# Mutating a nanobody against an Oceanimonas DUF3820 protein

The target was a DUF3820 family protein from Oceanimonas, possibly just one domain of it, and the binder was a 126-residue nanobody. Every structure and binding effect described here was computed, and none was measured.

Target sequence: MAESVLPGLDQAGLLRIIRKPMPYGKYRGQPLLRLPLAYLCWMERKGWPEGALGAELALIYELKHNGLDQALYGWVRPEQQG

Starting nanobody: QVQLQESGGGLVQAGGSLRLSCAASGNILLIIEMGWYRQAPGKERELVASIVLEDNTNYADSVKGRFTISRDNAKNTVYLQMNSLKPEDTAVYYCAAYIVQRTPNNPDQLVIRLYWGQGTQVTVSS

Folding the sequences together gives this model.
Amino acid sequence: MAESVLPGLDQAGLLRIIRKPMPYGKYRGQPLLRLPLAYLCWMERKGWPEGALGAELALIYELKHNGLDQALYGWVRPEQQG
Amino acid sequence: QVQLQESGGGLVQAGGSLRLSCAASGNILLIIEMGWYRQAPGKERELVASIVLEDNTNYADSVKGRFTISRDNAKNTVYLQMNSLKPEDTAVYYCAAYIVQRTPNNPDQLVIRLYWGQGTQVTVSS
Repeated sequence: MAESVLPGLDQAGLLRIIRKPMPYGKYRGQPLLRLPLAYLCWMERKGWPEGALGAELALIYELKHNGLDQALYGWVRPEQQG
Repeated sequence: QVQLQESGGGLVQAGGSLRLSCAASGNILLIIEMGWYRQAPGKERELVASIVLEDNTNYADSVKGRFTISRDNAKNTVYLQMNSLKPEDTAVYYCAAYIVQRTPNNPDQLVIRLYWGQGTQVTVSS
């Protein structure tokens, strides 16, 4: 049985993911939660990156698609964008 | 696969209190948001209170100061403490939760799904 890329996801893990700075591209340095939905839709069509970043971006996409991101913005601070 | 089980409803006189509970069980990785909705006869279902994670709460204006939502993540349970109840609070109260699950066909993929409980009747008499 293959190991999940996001095993044991819990509240602390979710908070770490939404705060993670985007490592490259147009929105480099932005917390993943702050990525625009249109950008995530474009990435979904091309296919997510391999490994953890791809799984994390897919989770952010699901959060935004369900309208759950707005309730989480208070846990993401702009000065952490680097 | 996921069940939400409400309890704590009943008949109470105006000015009284009730505490609703909703326990989630099944295939759950994480519950992002839990909440309470209510529906009175002839009206649309409306949000009463919701809680994201442990401390981001939202309340309908009509219940602020009287109702308190809280959750126990160890038990996957949300509570609604309802004080100073009024006859206009009479409704069926539904628990709802946004739940992160693994997909059955690809355990490396996660989905977020909305689940509803069956509802519990709250009746507030004059």

Residues are numbered sequentially along each chain, without an antibody numbering scheme.

The starting design laid all three CDR loops against a leucine-rich, largely helical surface. In CDR1, L30 rested on target L9, D10, Q11 and L14, I32 on target L63 and L68, and E33 on target L68. In CDR2, V52, L53 and E54 together covered target Q11, A71, L72 and W75, while N56 hydrogen-bonded to the backbone of target A71. In CDR3, Y98 and I112 lay along the target's L59–L68 stretch, and R102, D108 and L110 met its N-terminal segment.

Each trial mutated the running best, initially this design.

## Trial 1

L30→I with L53→R: a far worse binder, by prediction. No reliable pose emerged. Both leucines had lain against target Q11, with L53 also touching target L72 and W75. Arginine's charge probably suited that greasy patch poorly, though isoleucine's different branching may have contributed.

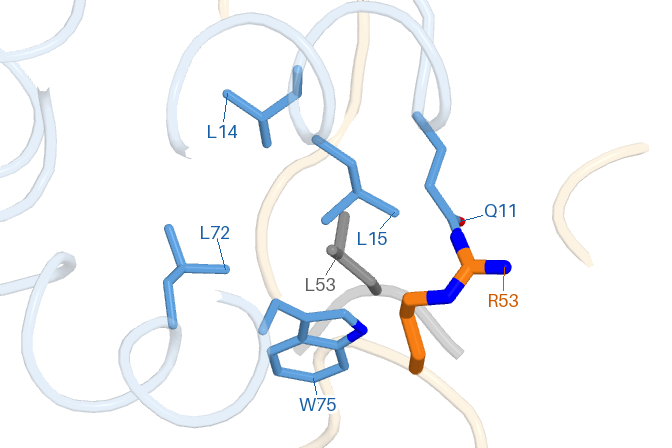
L53→R laid onto the earlier pose near target Q11, L72 and W75, with the old side chain gray, the new one orange and target residues blue. Only one of the repeated predictions is pictured each time, with dashes for its possible hydrogen bonds; the text goes by what most predictions agree on, which may be fewer bonds.

## Trial 2

The affinity of the V52→F, R102→V variant was estimated to be far lower than that of the running best. Its placement was uncertain. Phenylalanine may have been too bulky for valine's spot against target A71 and L72, and a valine side chain could not reproduce R102's hydrogen bonds to target S4 and the L6 backbone.

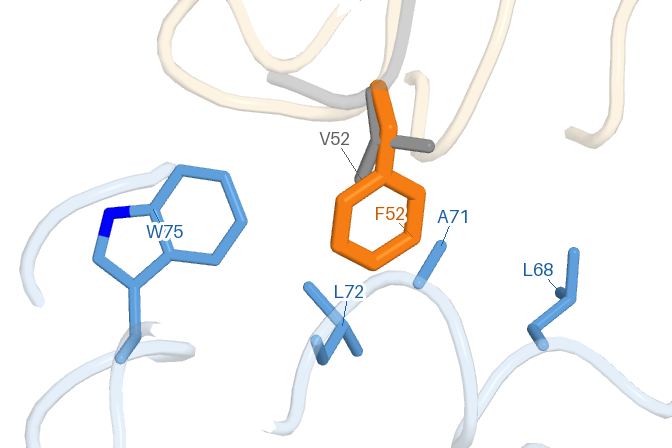
V52→F laid onto the earlier pose near target A71 and L72.

## Trial 3

Predicted annotation for L30→W, V100→W and D108→N: strongly affinity-reducing. The complex could not be modelled with confidence. Two large rings may have crowded target L9, which L30 had pressed against and CDR3's V100 had only grazed. Asparagine also removed the charge from D108, a hydrogen-bond partner of the target V5 backbone.

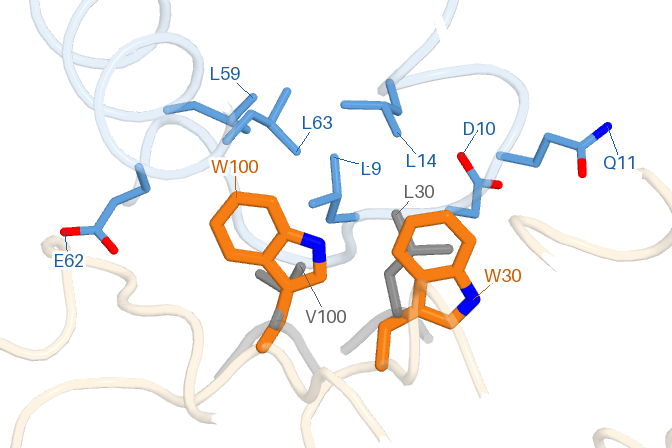
L30→W and V100→W with target L9, L14 and L59.

## Trial 4

Set against the running best, the L53→P, Y98→I, V100→Q variant was expected to bind far more weakly. It had no dependable pose. Proline could have distorted CDR2 while giving up leucine's reach toward target W75. The other mutations removed a ring from target N66 and L68 and put a polar group near target L9.

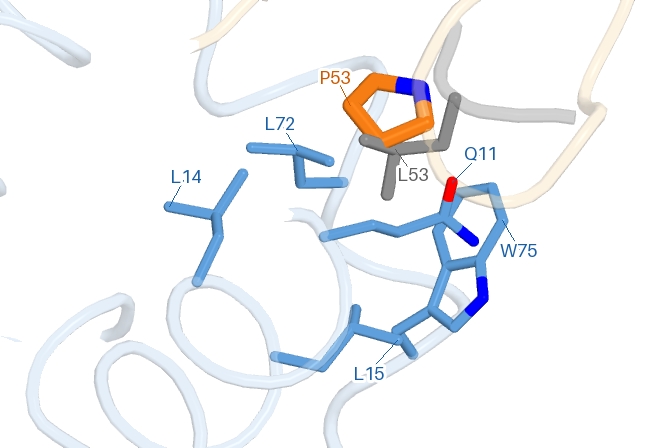
L53→P laid onto the earlier pose near target Q11, L72 and W75.

## Trial 5

D55→L with N56→Y: a worse binder in the model. The nanobody docked differently. Whereas N56 had bonded to the target A71 backbone and leaned on W75, tyrosine bonded to the backbone of target G54 and A55 and lay against both. Position 55 stayed marginal, brushing target W48 and A58 instead of W75. The new hydrogen bonding apparently did not make up for the original arrangement.

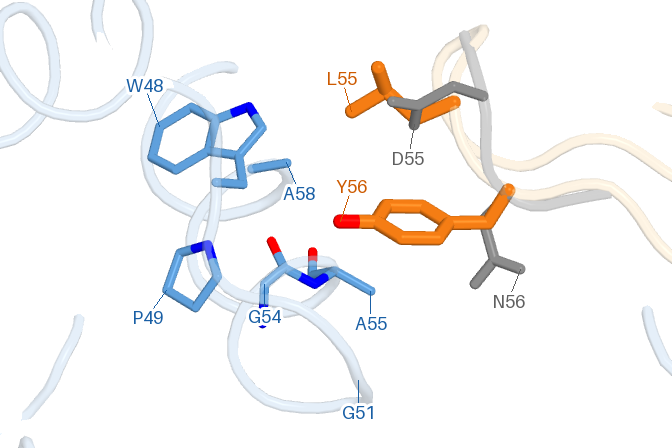
N56→Y and D55→L near target W48, G54 and A55, with the old binder laid onto the new pose.

## Trial 6

The E54→S, N56→K, D108→I variant's estimated affinity was far below that of the running best. No trustworthy complex was obtained. Serine shortened a side chain resting on target Q11, and the other mutations replaced short polar residues bonded to the backbone at target A71 and V5. Such bonds need precise geometry, which a long lysine or nonpolar isoleucine would probably not supply.

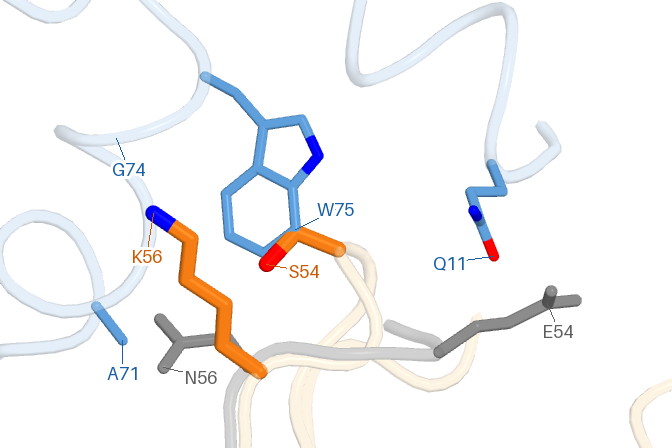
N56→K and E54→S laid onto the earlier pose near target Q11, A71 and W75.

## Trial 7

Computed annotation for E54→D, N56→G, Y98→H and D108→N: strongly affinity-reducing. The binding mode was unresolved. Three substitutions were fairly conservative, but glycine removed the whole side chain beside target A71 and W75 and may have loosened CDR2. The four effects could not be separated.

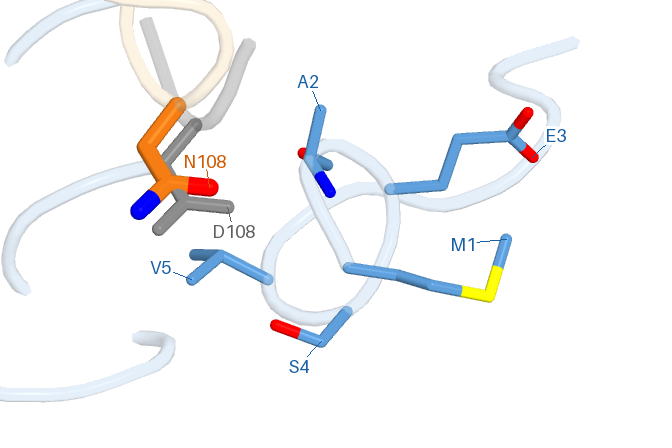
D108→N with target residues M1 through V5.

## Trial 8

Compared with the running best, the L30→S, I32→D, L53→D, E54→L variant was predicted to bind much more weakly. The model could not settle on a pose. Three hydrophobic residues that had covered target L14, L63, L68 and L72 became polar or charged. Burying aspartates against leucines would likely cost hydration with nothing offered in return.

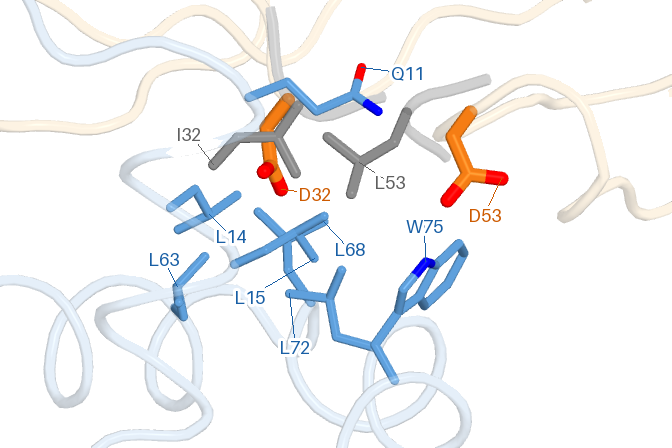
L53→D and I32→D laid onto the earlier pose near target L63, L68 and L72.

## Trial 9

L30→G, D55→Y, R102→Y and I112→L: a much poorer predicted binder. Its position on the target was unclear. Glycine removed the side chain covering target L9 and L14, and tyrosine replaced the arginine bonded to target S4 and L6. Either could have mattered, as could the added bulk at 55 or the reshaped side chain beside target L59 and L63.

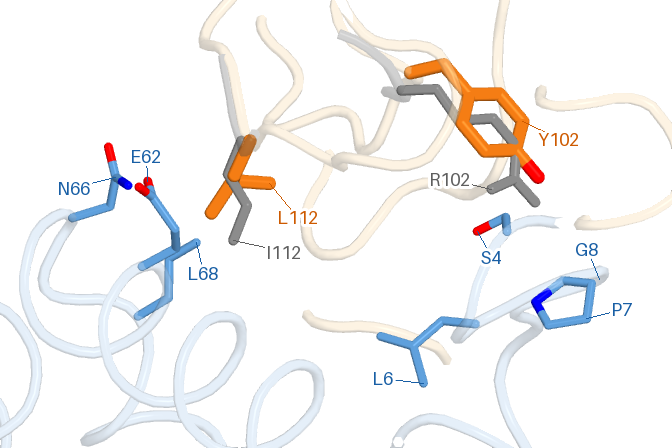
I112→L and R102→Y laid onto the earlier pose near target S4, L6, E62 and L68.

## Trial 10

The N56→I, R102→Q variant's affinity was estimated to be lower than that of the running best. Isoleucine still touched target W75 but lost the bond to the A71 backbone. Glutamine, shorter than arginine and uncharged, made no lasting contact where R102 had engaged target S4, L6 and P7. Binder D108 gained contact with target S4, seemingly too little to offset the missing hydrogen bonds.

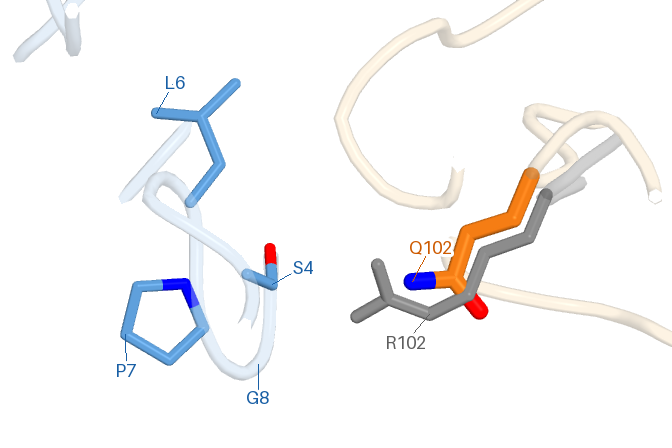
R102→Q with target S4, L6 and P7.

## Trial 11

Predicted annotation for D55→G and L110→D: sharply affinity-reducing. No convincing pose was found. D55 had only skimmed target W75, whereas L110 had rested on target L6. A carboxylate against that leucine was the more obvious suspect, although glycine could also have unsettled CDR2.

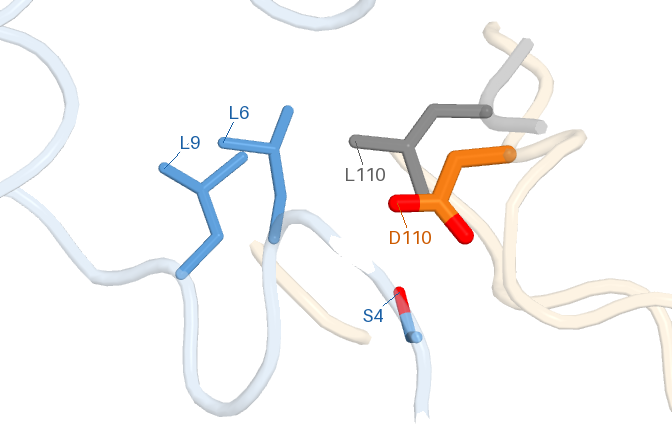
L110→D laid onto the earlier pose near target L6 and L9.

## Trial 12

Relative to the running best, the I32→V, D55→E, Y98→H, I112→V variant was computed to bind far more weakly. Its docking remained uncertain. Apart from the peripheral change at 55, each mutation shrank a side chain touching target L68. Together they may have left that leucine poorly covered, but no single one could be blamed.

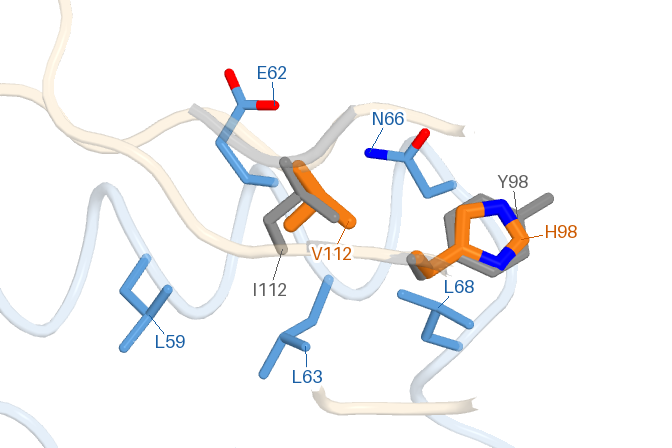
I112→V and Y98→H laid onto the earlier pose near target E62, N66 and L68.

## Trial 13

L30→V, I32→Y and Y98→K: a far worse binder in the prediction. The modelled placement was unreliable. Valine shortened the reach toward target L9 and L14, while tyrosine added bulk and lysine added charge beside target L68. Any of these could have spoiled a close nonpolar fit.

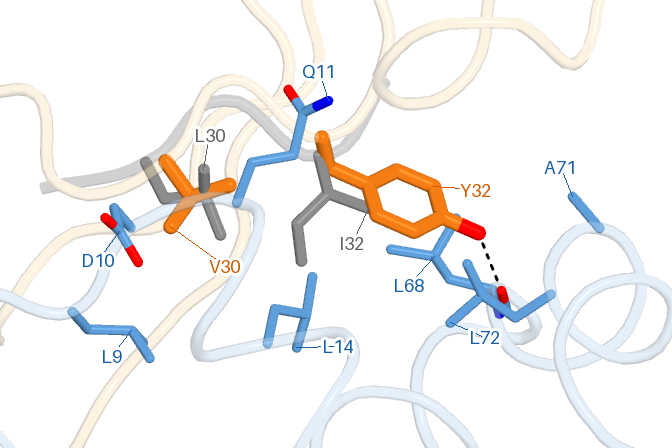
L30→V and I32→Y with target L9, L14, L68 and L72.

## Trial 14

The N105→S, I112→V variant's affinity was estimated to be higher than that of the running best. CDR3 position 105 had no stable target contact before or after. I112 had lain against target L59, E62, L63 and L68, whereas valine touched E62 and hydrogen-bonded through its backbone to target E62 and N66.

The smaller side chain may have let the main chain approach the helix, though N105→S could have helped indirectly. I112→V had also been in trial 12, so its companions evidently mattered. Both mutations were carried forward.

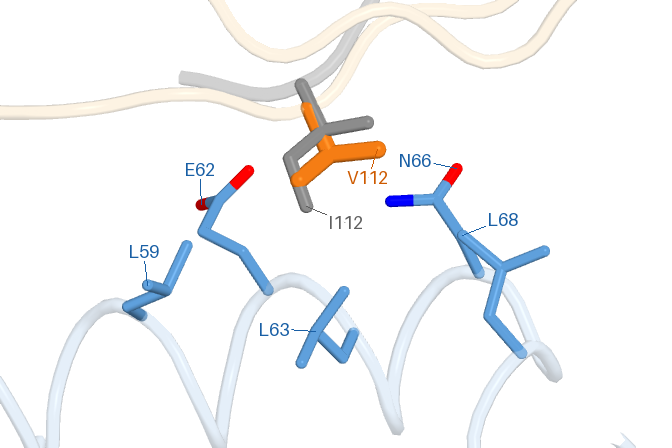
I112→V with target L59, E62, L63, N66 and L68.

## Trial 15

Computed annotation for Y98→H, P107→G, Q109→L and L110→P: affinity-enhancing. Histidine preserved tyrosine's contacts with target N66 and L68, suggesting that it had not alone sunk trials 7 and 12. Position 107 stayed off the target. L109 reached target A55, where glutamine had made no regular contact, and P110 kept target L6 while adding A58 and L59.

Moving the proline may have reshaped CDR3 to cover more nonpolar surface. Two contacts of the previous running best disappeared: binder V52 with target W75, and binder D108's hydrogen bond to target S4. All four mutations were retained.

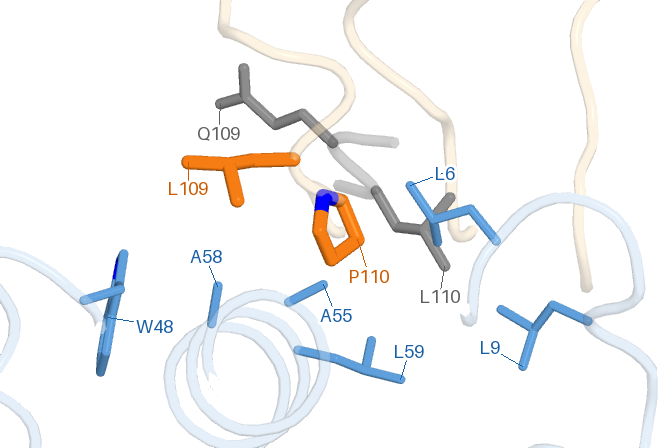
L110→P and Q109→L with target L6, A55, A58 and L59.

## Trial 16

Against the running best, the I32→V, V52→F variant was predicted to bind much more weakly. The pose changed. Position 32 moved from target L14, L63 and L68 to L9 and L59, and position 52 from target A71 and L72 to V5, L6 and A55. As suspected in trial 2, phenylalanine may not have fitted the original site, although the shorter residue at 32 could share responsibility.

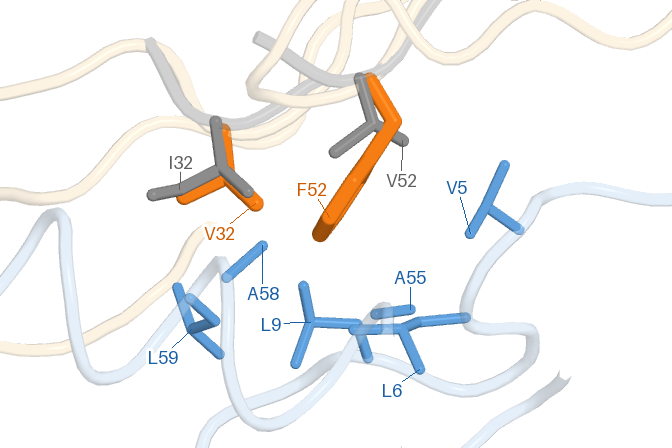
V52→F and I32→V near target V5, L6, L9 and L59, with the old binder laid onto the new pose.

## Trial 17

L53→I with N56→A: a worse binder, according to the model. Isoleucine kept target Q11, L14 and L72 but exchanged W75 for L15. Alanine still touched target W75 but no longer bonded to the A71 backbone. That bond had also vanished in trial 10, which supported its importance without isolating it.

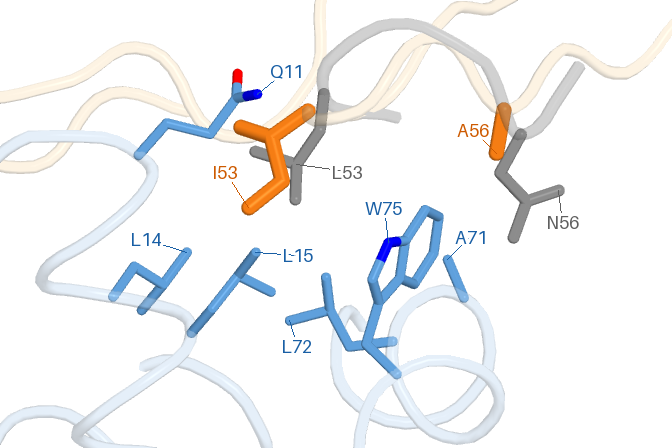
L53→I and N56→A with target L15, A71, L72 and W75.

## Trial 18

The estimated affinity of the I32→V, V52→L, R102→P, P110→A variant fell far below that of the running best. V32 kept target L63 and L68 but lost L14. P102 gave up arginine's contact with target L6, and A110 merely brushed target L6 and E62, where proline had covered L6, A58 and L59. L52 added target W75 and binder E54 gained a backbone hydrogen bond with target Q11, but the thinner packing elsewhere apparently outweighed both.

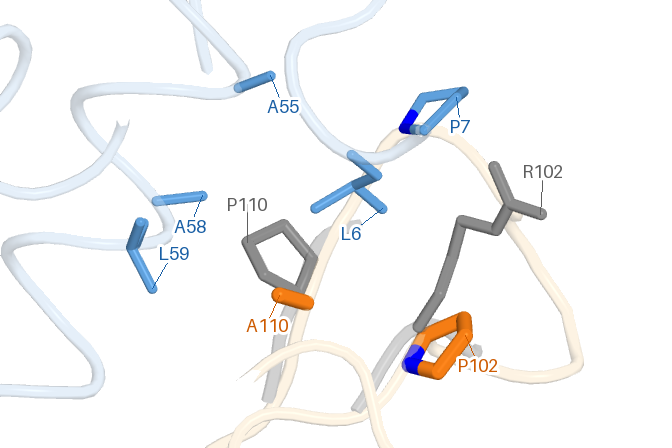
P110→A and R102→P with target L6, P7, A58 and L59.

## Trial 19

Predicted annotation for E33→N, V100→I and T103→R: affinity-enhancing. In CDR3, isoleucine kept valine's contact with target L59 and extended to L9. R103 formed a salt bridge with target E62, where threonine had made no consistent contact. N33 only grazed target L68, which glutamate had rested against.

Binder L29, R102 and L109 gained contacts with target L6, P7 and W48, respectively, while binder L53 lost target L14. Fuller packing and the charge pair plausibly helped, though neither was tested alone. All three mutations were kept.

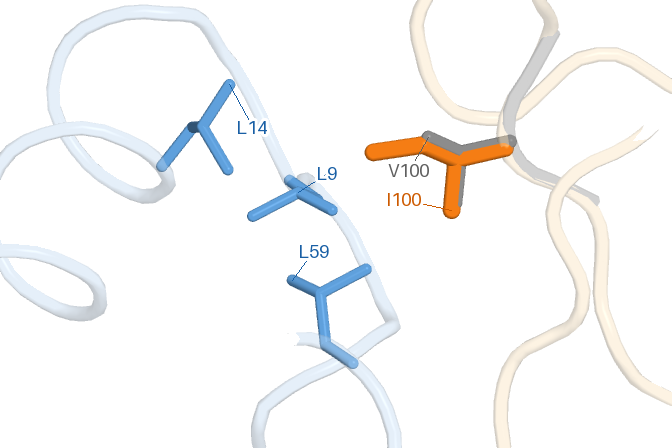
V100→I with target L9, L14 and L59.

## The final design

The trial 19 variant was the best overall, with a confidently modelled interface and far better predicted binding than the start. It carried E33→N, Y98→H, V100→I, T103→R, N105→S, P107→G, Q109→L, L110→P and I112→V.

Final nanobody: QVQLQESGGGLVQAGGSLRLSCAASGNILLIINMGWYRQAPGKERELVASIVLEDNTNYADSVKGRFTISRDNAKNTVYLQMNSLKPEDTAVYYCAAHIIQRRPSNGDLPVVRLYWGQGTQVTVSS

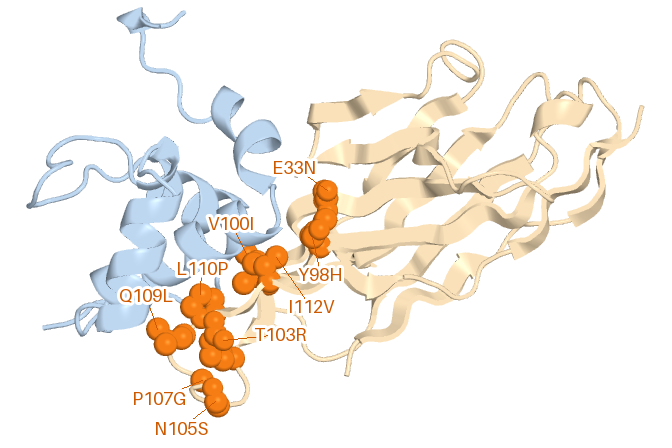
The whole final complex, with the target pale blue, the binder pale orange and side chains that differ from the start as orange spheres.

## What this target wants from a binder

The predictions favored keeping an aliphatic core in CDR1 and CDR2: L30 on target D10 and L14, I32 on target L63 and L68, V52 on target A71 and W75, and L53 on target Q11, L72 and W75. Beside these, they favored N56 for its bond to the target A71 backbone, and R102 against target L6 and P7. Every variant altering one of these six fared worse, though always with accompanying mutations.

The predicted gains centered on CDR3. They went with moderately sized nonpolar residues: I100 on target L9 and L59, L109 on target W48, and P110 on target L6, A58 and L59. The target's E62–L68 stretch was well served by a ring at 98, a positive charge at 103 pairing with E62, and a compact V112 whose backbone bonded to E62 and N66.

The predictions argued against charges on the leucine-rich surface, large aromatics at binder positions 30, 32, 52 and 100, and trimming L30 or I32. They favored preserving that snug core while extending CDR3's coverage around it.